Student: The target is gas vesicle protein G from Streptomyces sp.: MGLLGELLLLPAAPLRGTAWVLRQVVAEAERQYYDPAAVQRELARLNELLEAGEIDEEEFDRREDELLDRLEKGPRQS

The starting design is an 83-residue minibinder: SLERELRALERRIDDLFGIVTNLYNQRRAAEEELAAVPPGSEAARALRARIASLAAQLDDVIAQIRETVRARRKVTKLIRENQ

A model of the two together, with the target as the first chain:
């Protein structure tokens, strides 16, 4: 019991560094998700689907609006 | 011609997306600077005002993207119907 308990109390310094790294990974993922170039590529692909007849105009309008809403919200602190 | 109009709209969309990227970069830099200054300082107030100004510019540019994408779709439809 004591050895397991002492193992669970190992130094927290590596955990603080890990938390900082995880915050950086999350921040980078948010930047990639909200990247205007990625939104533009998705819009181009959406247009290709419409022209190929794989989606109709109603579905295109819905997806286009979602992509442009992503630009409006963007990566914000709050 | 309709095809010339389509290419002009596509070029404008590219330009507008570039402006959004630039504004995002400016907002991110201002937000990082805000985090580095005292919360109640005059510098913090000035940075928050700049961030608000950038947000307004983003809203305007994104509205232009919506209008331009809508116009492109209308021109694309006319081209398809003319063939």
């Amino acid at each position: 019991m004591g050895l397991l308990g002492e193992l669970l109390l190992l130094p927290a310094a590596p955990l603080r560094g890990t938390a900082w790294v995880l915050r950086q990974v999350v921040a980078e993922a948010e930047r990639q998700y909200y990247d205007p170039a990625a939104v533009q590529r998705e819009l181009a692909r959406l247009n290709e689907l419409l022209e190929a007849g794989e989606i109709d105009e109603e579905e295109f309008d819905r997806r286009e609006d979602e992509l442009l809403d992503r630009l409006e919200k963007g990566p914000r602190q709050s | 011609s309709l095809e010339r109009e389509l290419r002009a709209l596509e070029r404008r969309i590219d330009d507008l997306f570039g402006i959004v990227t630039n504004l995002y970069n400016q907002r991110r830099a201002a937000e990082e600077e805000l985090a580095a200054v005292p919360p109640g300082s005059e510098a913090a107030r000035a940075l928050r005002a700049r961030i608000a100004s950038l947000a307004a510019q983003l809203d305007d540019v994104i509205a232009q993207i919506r209008e331009t994408v809508r116009a492109r779709r209308k021109v694309t439809k006319l081209i398809r119907e003319n063939q």

Where do they meet?

Tutor: On a mostly helical surface. From binder helix 1, F17 nestles among target P36, V39, Q40, L43 and L71. From helix 2, R66 and R73 face an acidic target stretch running from D61 to E72. Every structure and effect on binding here is computed, not measured.

Student: What would you expect I13Y, F17T and R73Y to do to binding? Binder I13 grazes target Q40, F17 fills that largely hydrophobic patch, and R73 pairs with target D61 and E64.

Tutor: Probably weaken it greatly. The prediction gives no reliable pose, so lost burial and charge pairing are only plausible causes.

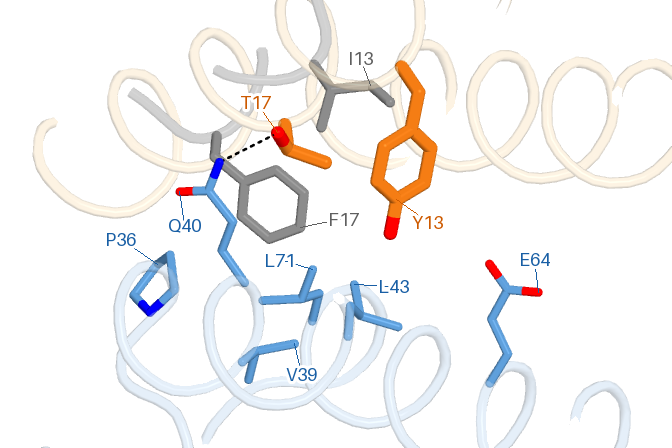
F17T and I13Y near target P36, L43, E64 and L71, with old side chains gray, new ones orange and target residues blue. The close-ups each come from a single predicted structure, whose polar contacts are dashed; the description keeps to bonds found in a majority of the models.

Student: Should I expect D14T and R80H to boost binding? D14 hydrogen-bonds to target Q40, and R80 brushes target E57.

Tutor: No, expect little change. T14 keeps that bond, suggesting it needs no charge, and H80 meets target E51. The start remains our reference, the design each round builds on.

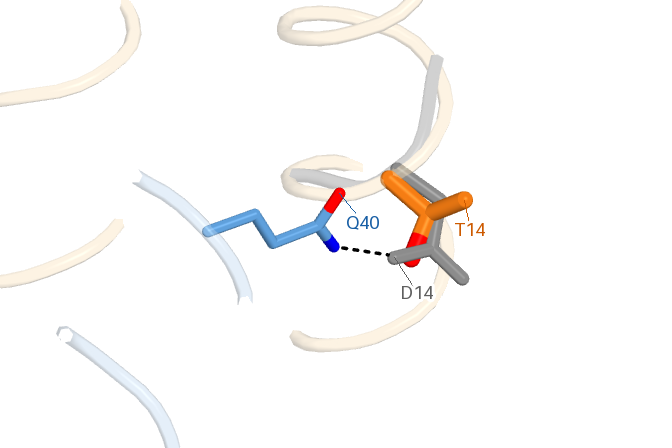
D14T beside target Q40.

Student: Good or bad for binding: L58M and K74E? Neither helix 2 residue has a steady target contact.

Tutor: Very good, as modelled, and this becomes the reference. Neither replacement makes steady contact either, but the pose shifts, and binder Y24 moves its hydrogen bond from the backbone of target L71 to that of R31. The contacts don't readily explain the gain.

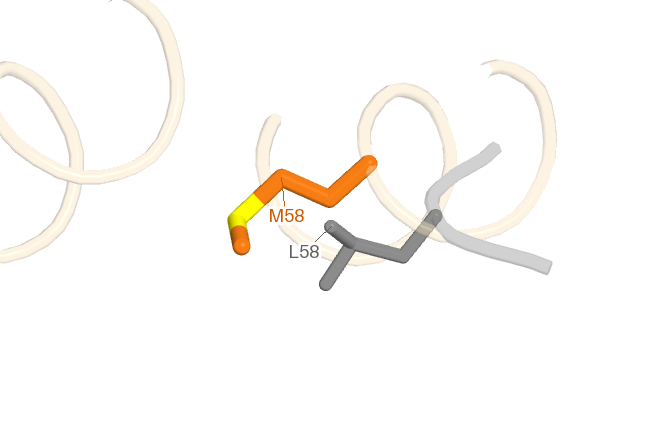
L58M, with no target residue close enough to draw.

Student: What might F17H and I62K do? F17 occupies its patch, and I62 rests against target L71 and E72.

Tutor: Probably weaken binding, by the prediction. H17 retains only target Q40 and L43, while K62 adds a hydrogen bond to target L71's backbone. Lost hydrophobic coverage may outweigh that bond.

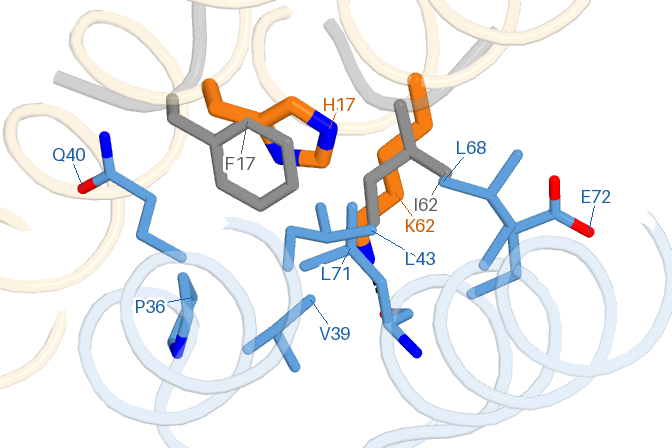
F17H and I62K near target P36, Q40, L43, L71 and E72.

Student: Should Y24I, A55D and R72Q boost binding? Y24 touches target R31, D35 and P36, A55 skims target R76, and R72 pairs with target D61 and E64.

Tutor: No, expect a steep decline. D55 gains a salt bridge to target R76, but I24 loses the hydrogen bond and Q72 disengages, which probably costs more.

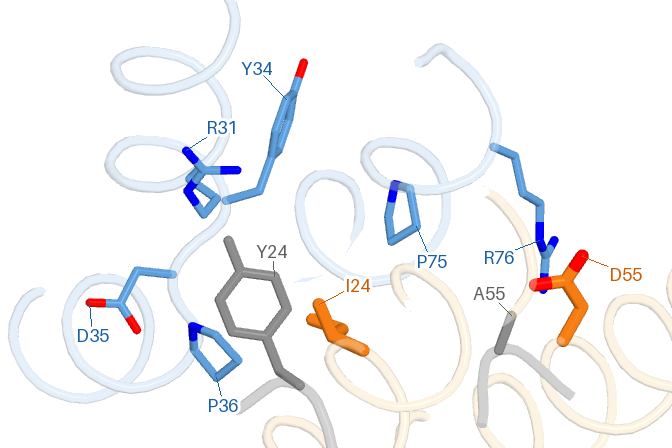
Y24I and A55D near target R31, P36, P75 and R76.

Student: Good or bad: Y24W, D59Y and R73A? Y24 bonds to target R31, D59 pairs with target R76, and R73 with target D61, E64 and D65.

Tutor: Very bad for predicted binding. In a shifted pose, W24 keeps its neighbours without the hydrogen bond, Y59 meets target E72, and A73 hardly reaches the target. The missing polar links may be responsible.

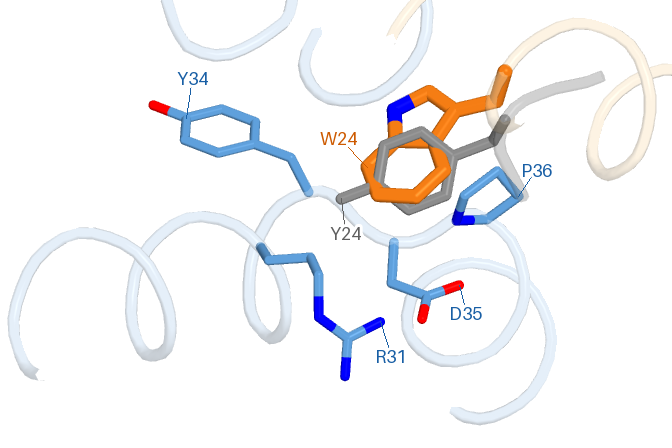
Y24W beside target R31, Y34, D35 and P36.

Student: What would you expect from R11K, Q57K and D60E, all at positions without steady target contact?

Tutor: Probably nothing. The new side chains also stay clear of the target in the model.

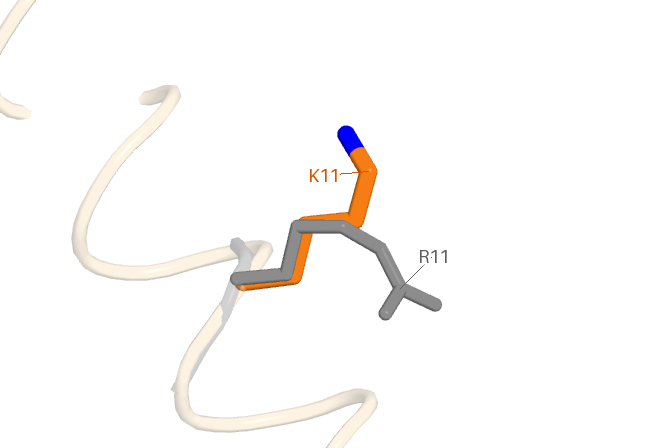
R11K, with no target residue close enough to draw.

Student: Should I expect a boost from R28N, E32D and A55E? R28 lies against target R31, E32 has no steady partner, and A55 skims target R76.

Tutor: Yes, a boost is predicted, making this the reference. N28's backbone hydrogen-bonds to target R31, which also gains salt bridges from binder D32 and E31. E55 leans on target R76. Replacing repulsion between arginines with attraction plausibly helps.

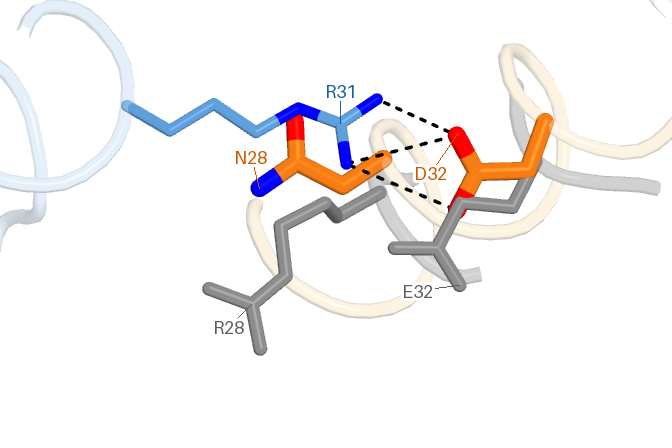
R28N and E32D beside target R31.

Student: Good or bad: F17T, E55Q and I62Y? F17 covers its patch, E55 touches target R76, and I62 meets target L71 and E72.

Tutor: Very bad, the prediction says. T17 touches only target Q40 and Q55 lets go, although Y62 bonds to target L71's backbone. Threonine seems too small for the patch.

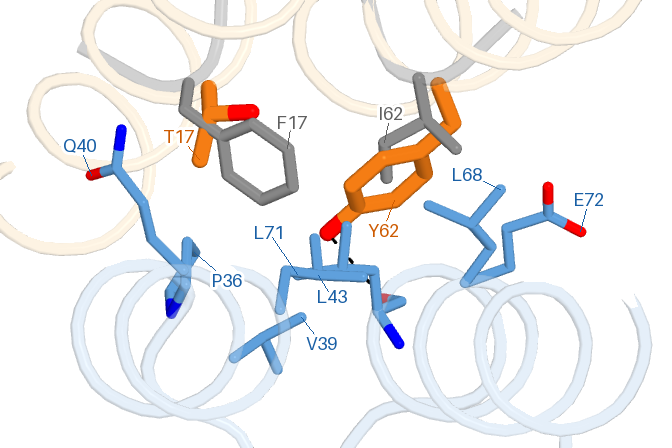
F17T and I62Y near target P36, Q40, L43, L71 and E72.

Student: How might I65L and R66I affect binding? I65 grazes target L68 and L71, while R66 touches target L68 and pairs with D65, D69 and E72.

Tutor: Hardly at all, as modelled. L65 settles against target L71, and I66 against target L68 and E72. Nonpolar contact may offset the lost salt bridges.

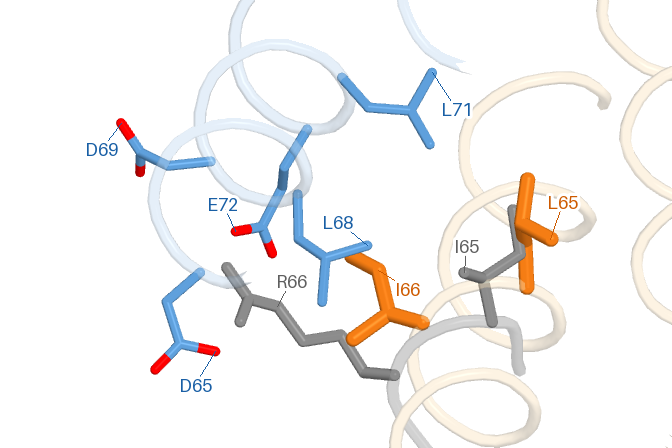
R66I and I65L near target D65, L68, D69, L71 and E72.

Student: Should Y24I, R66D and V69Y help? Y24 lies along target R31 and Y34 to P36, R66 faces the acids, and V69 touches target L68.

Tutor: No, expect much weaker binding. The pose differs, with I24 on target L71, Y69 on target L43 and N47, and D66 near target E64. Charge repulsion and the lost tyrosine contacts could both contribute.

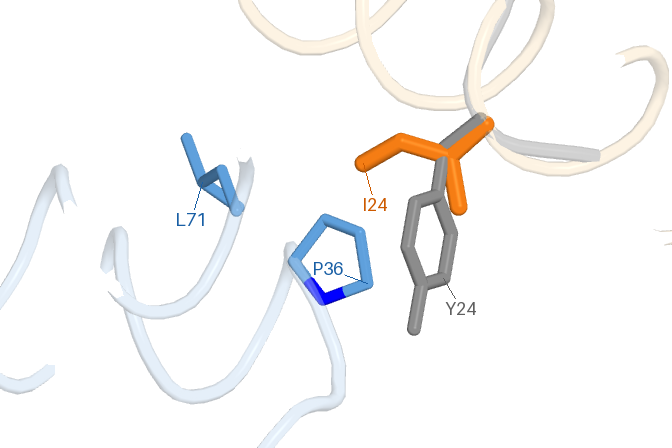
Y24I near target P36 and L71, with the old binder laid onto the new pose.

Student: Good or bad: N28V, D59L and T76L? N28 bonds to target R31, D59 pairs with target R76, and T76 brushes target E57.

Tutor: Neither, by the prediction. V28 still touches target R31, L59 lies against target P75 and R76, and L76 has no steady partner. New packing may balance the lost polar contacts.

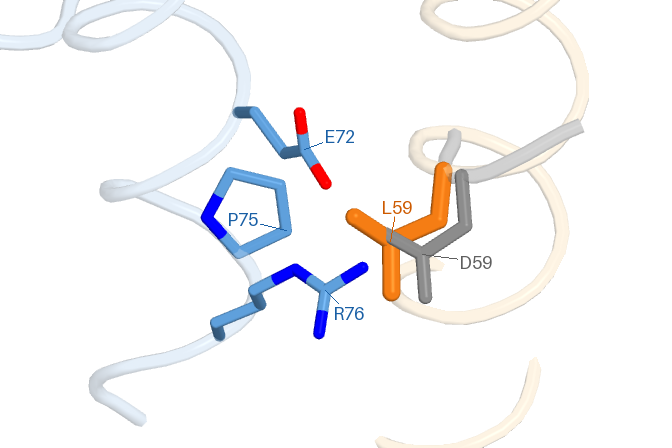
D59L near target E72, P75 and R76.

Student: What would F17Q and N28Y do, given F17's place in the patch and N28's bond to target R31?

Tutor: Probably weaken predicted binding sharply. Y28 stays against target R31, but Q17 merely skims the patch. Polar glutamine appears a poor substitute for a phenyl ring there.

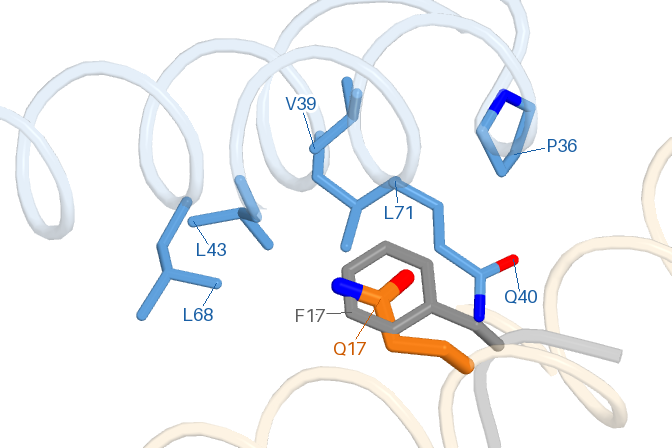
F17Q among target P36, V39, Q40, L43 and L71.

Student: Should I expect D14Y, R66H and R72Q to boost binding? D14 bonds to target Q40, and both arginines pair with the acidic stretch.

Tutor: No, expect a decline. Y14 loses the bond, H66 keeps only target L68, and Q72 scarcely reaches target E64. Since an earlier round tolerates losing R66, the other edits may matter more.

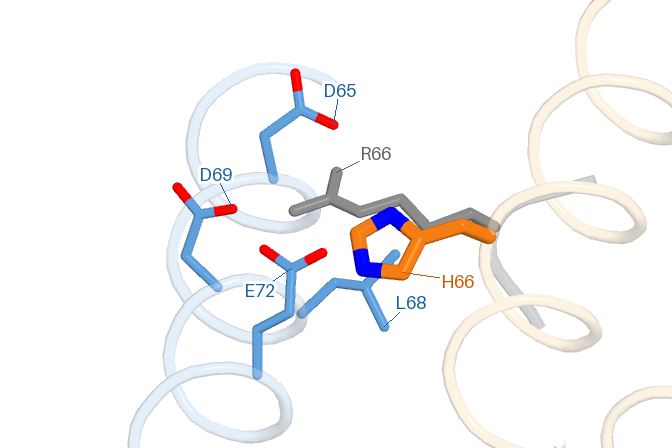
R66H near target D65, L68, D69 and E72.

Student: Good or bad: E55W and T76N? E55 touches target R76, and T76 brushes target E57.

Tutor: Neither good nor bad, as computed. W55 covers target P75 and R76, while N76 remains marginal. Extra bulk at this edge seems to add little.

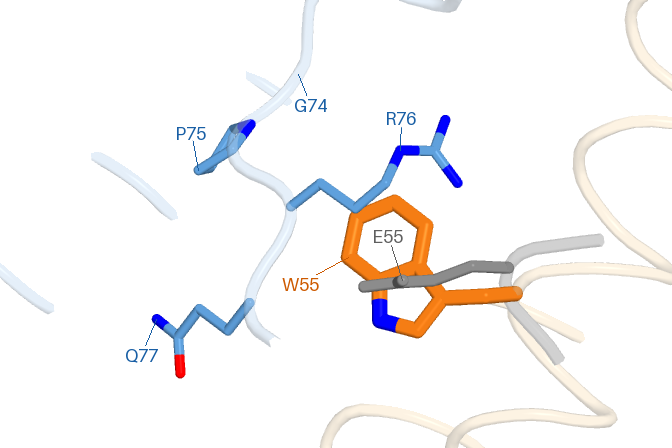
E55W beside target G74, P75, R76 and Q77.

Student: What do you expect from N28Y and R66L? N28 bonds to target R31, and R66 pairs with target D65, D69 and E72.

Tutor: Probably no change in predicted binding. Y28 rests on target R31, and L66 on target L68 and E72, again suggesting packing can replace charge there. Tolerance of N28Y also points to F17Q as the likely culprit in their shared round.

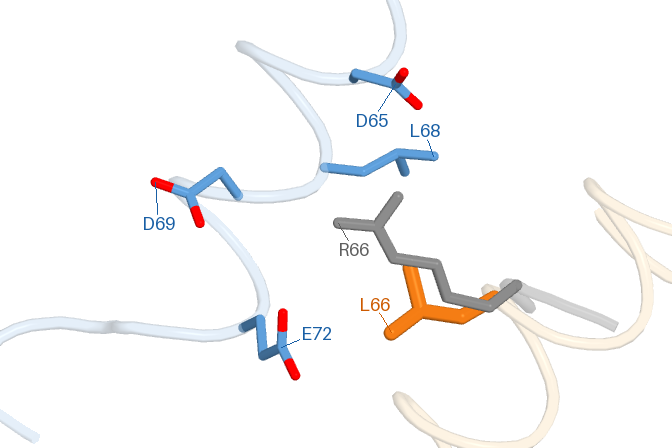
R66L near target D65, L68, D69 and E72.

Student: Should E31Q, D59L and K77R boost binding? Binder E31 pairs with target R31, D59 with target R76, and K77 has no steady partner.

Tutor: Yes, a boost is predicted, and this becomes the reference. Q31 hydrogen-bonds to target R31, L59 covers target P75 and R76, and R77 stays free. Leucine's packing may help, but D59L also appears in a neutral round, so no single edit earns the credit.

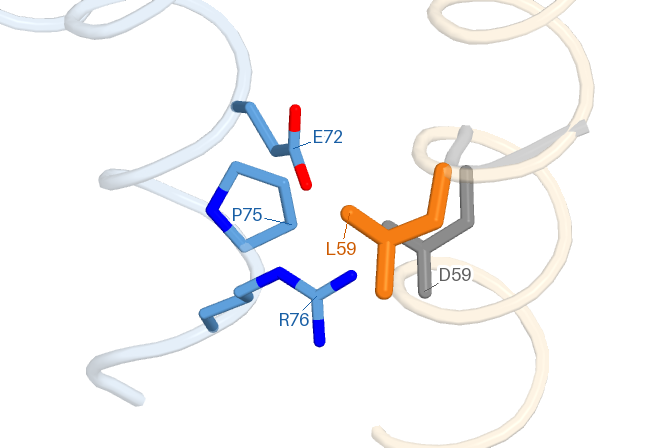
D59L beside target E72, P75 and R76.

Student: Which design ranks best overall?

Tutor: That one, carrying R28N, E31Q, E32D, A55E, L58M, D59L, K74E and K77R. Its interface is confidently modelled, and it is predicted to bind far better than the start: SLERELRALERRIDDLFGIVTNLYNQRNAAQDELAAVPPGSEAARALRARIASLEAQMLDVIAQIRETVRARREVTRLIRENQ

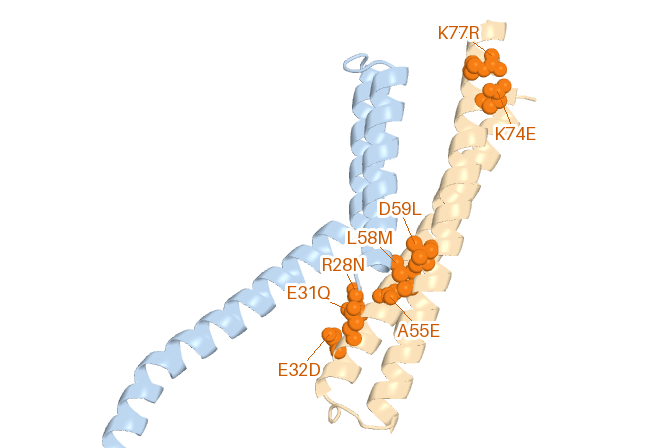
The final complex, with target pale blue, binder pale orange and side chains that differ from the start as orange spheres.

Student: So what does this target want from a binder?

Tutor: The edits come in groups, so individual roles are inferred. On helix 1, the predictions favor phenylalanine at 17 for the hydrophobic patch, tyrosine at 24 for both packing and a hydrogen bond, and a small polar residue at 14 for target Q40. Around target R31, they favor neutral or acidic side chains at 28, 31 and 32.

On helix 2, they favor arginines at 72 and 73 against target D61 and E64, with nonpolar residues at 58, 59, 62 and 69 along target L68, L71 and P75. Position 66 accepts arginine, leucine or isoleucine. They argue against small or polar residues at 17, replacing Y24, removing the charge at 72 or 73, and pointing an acid into the target's acidic stretch.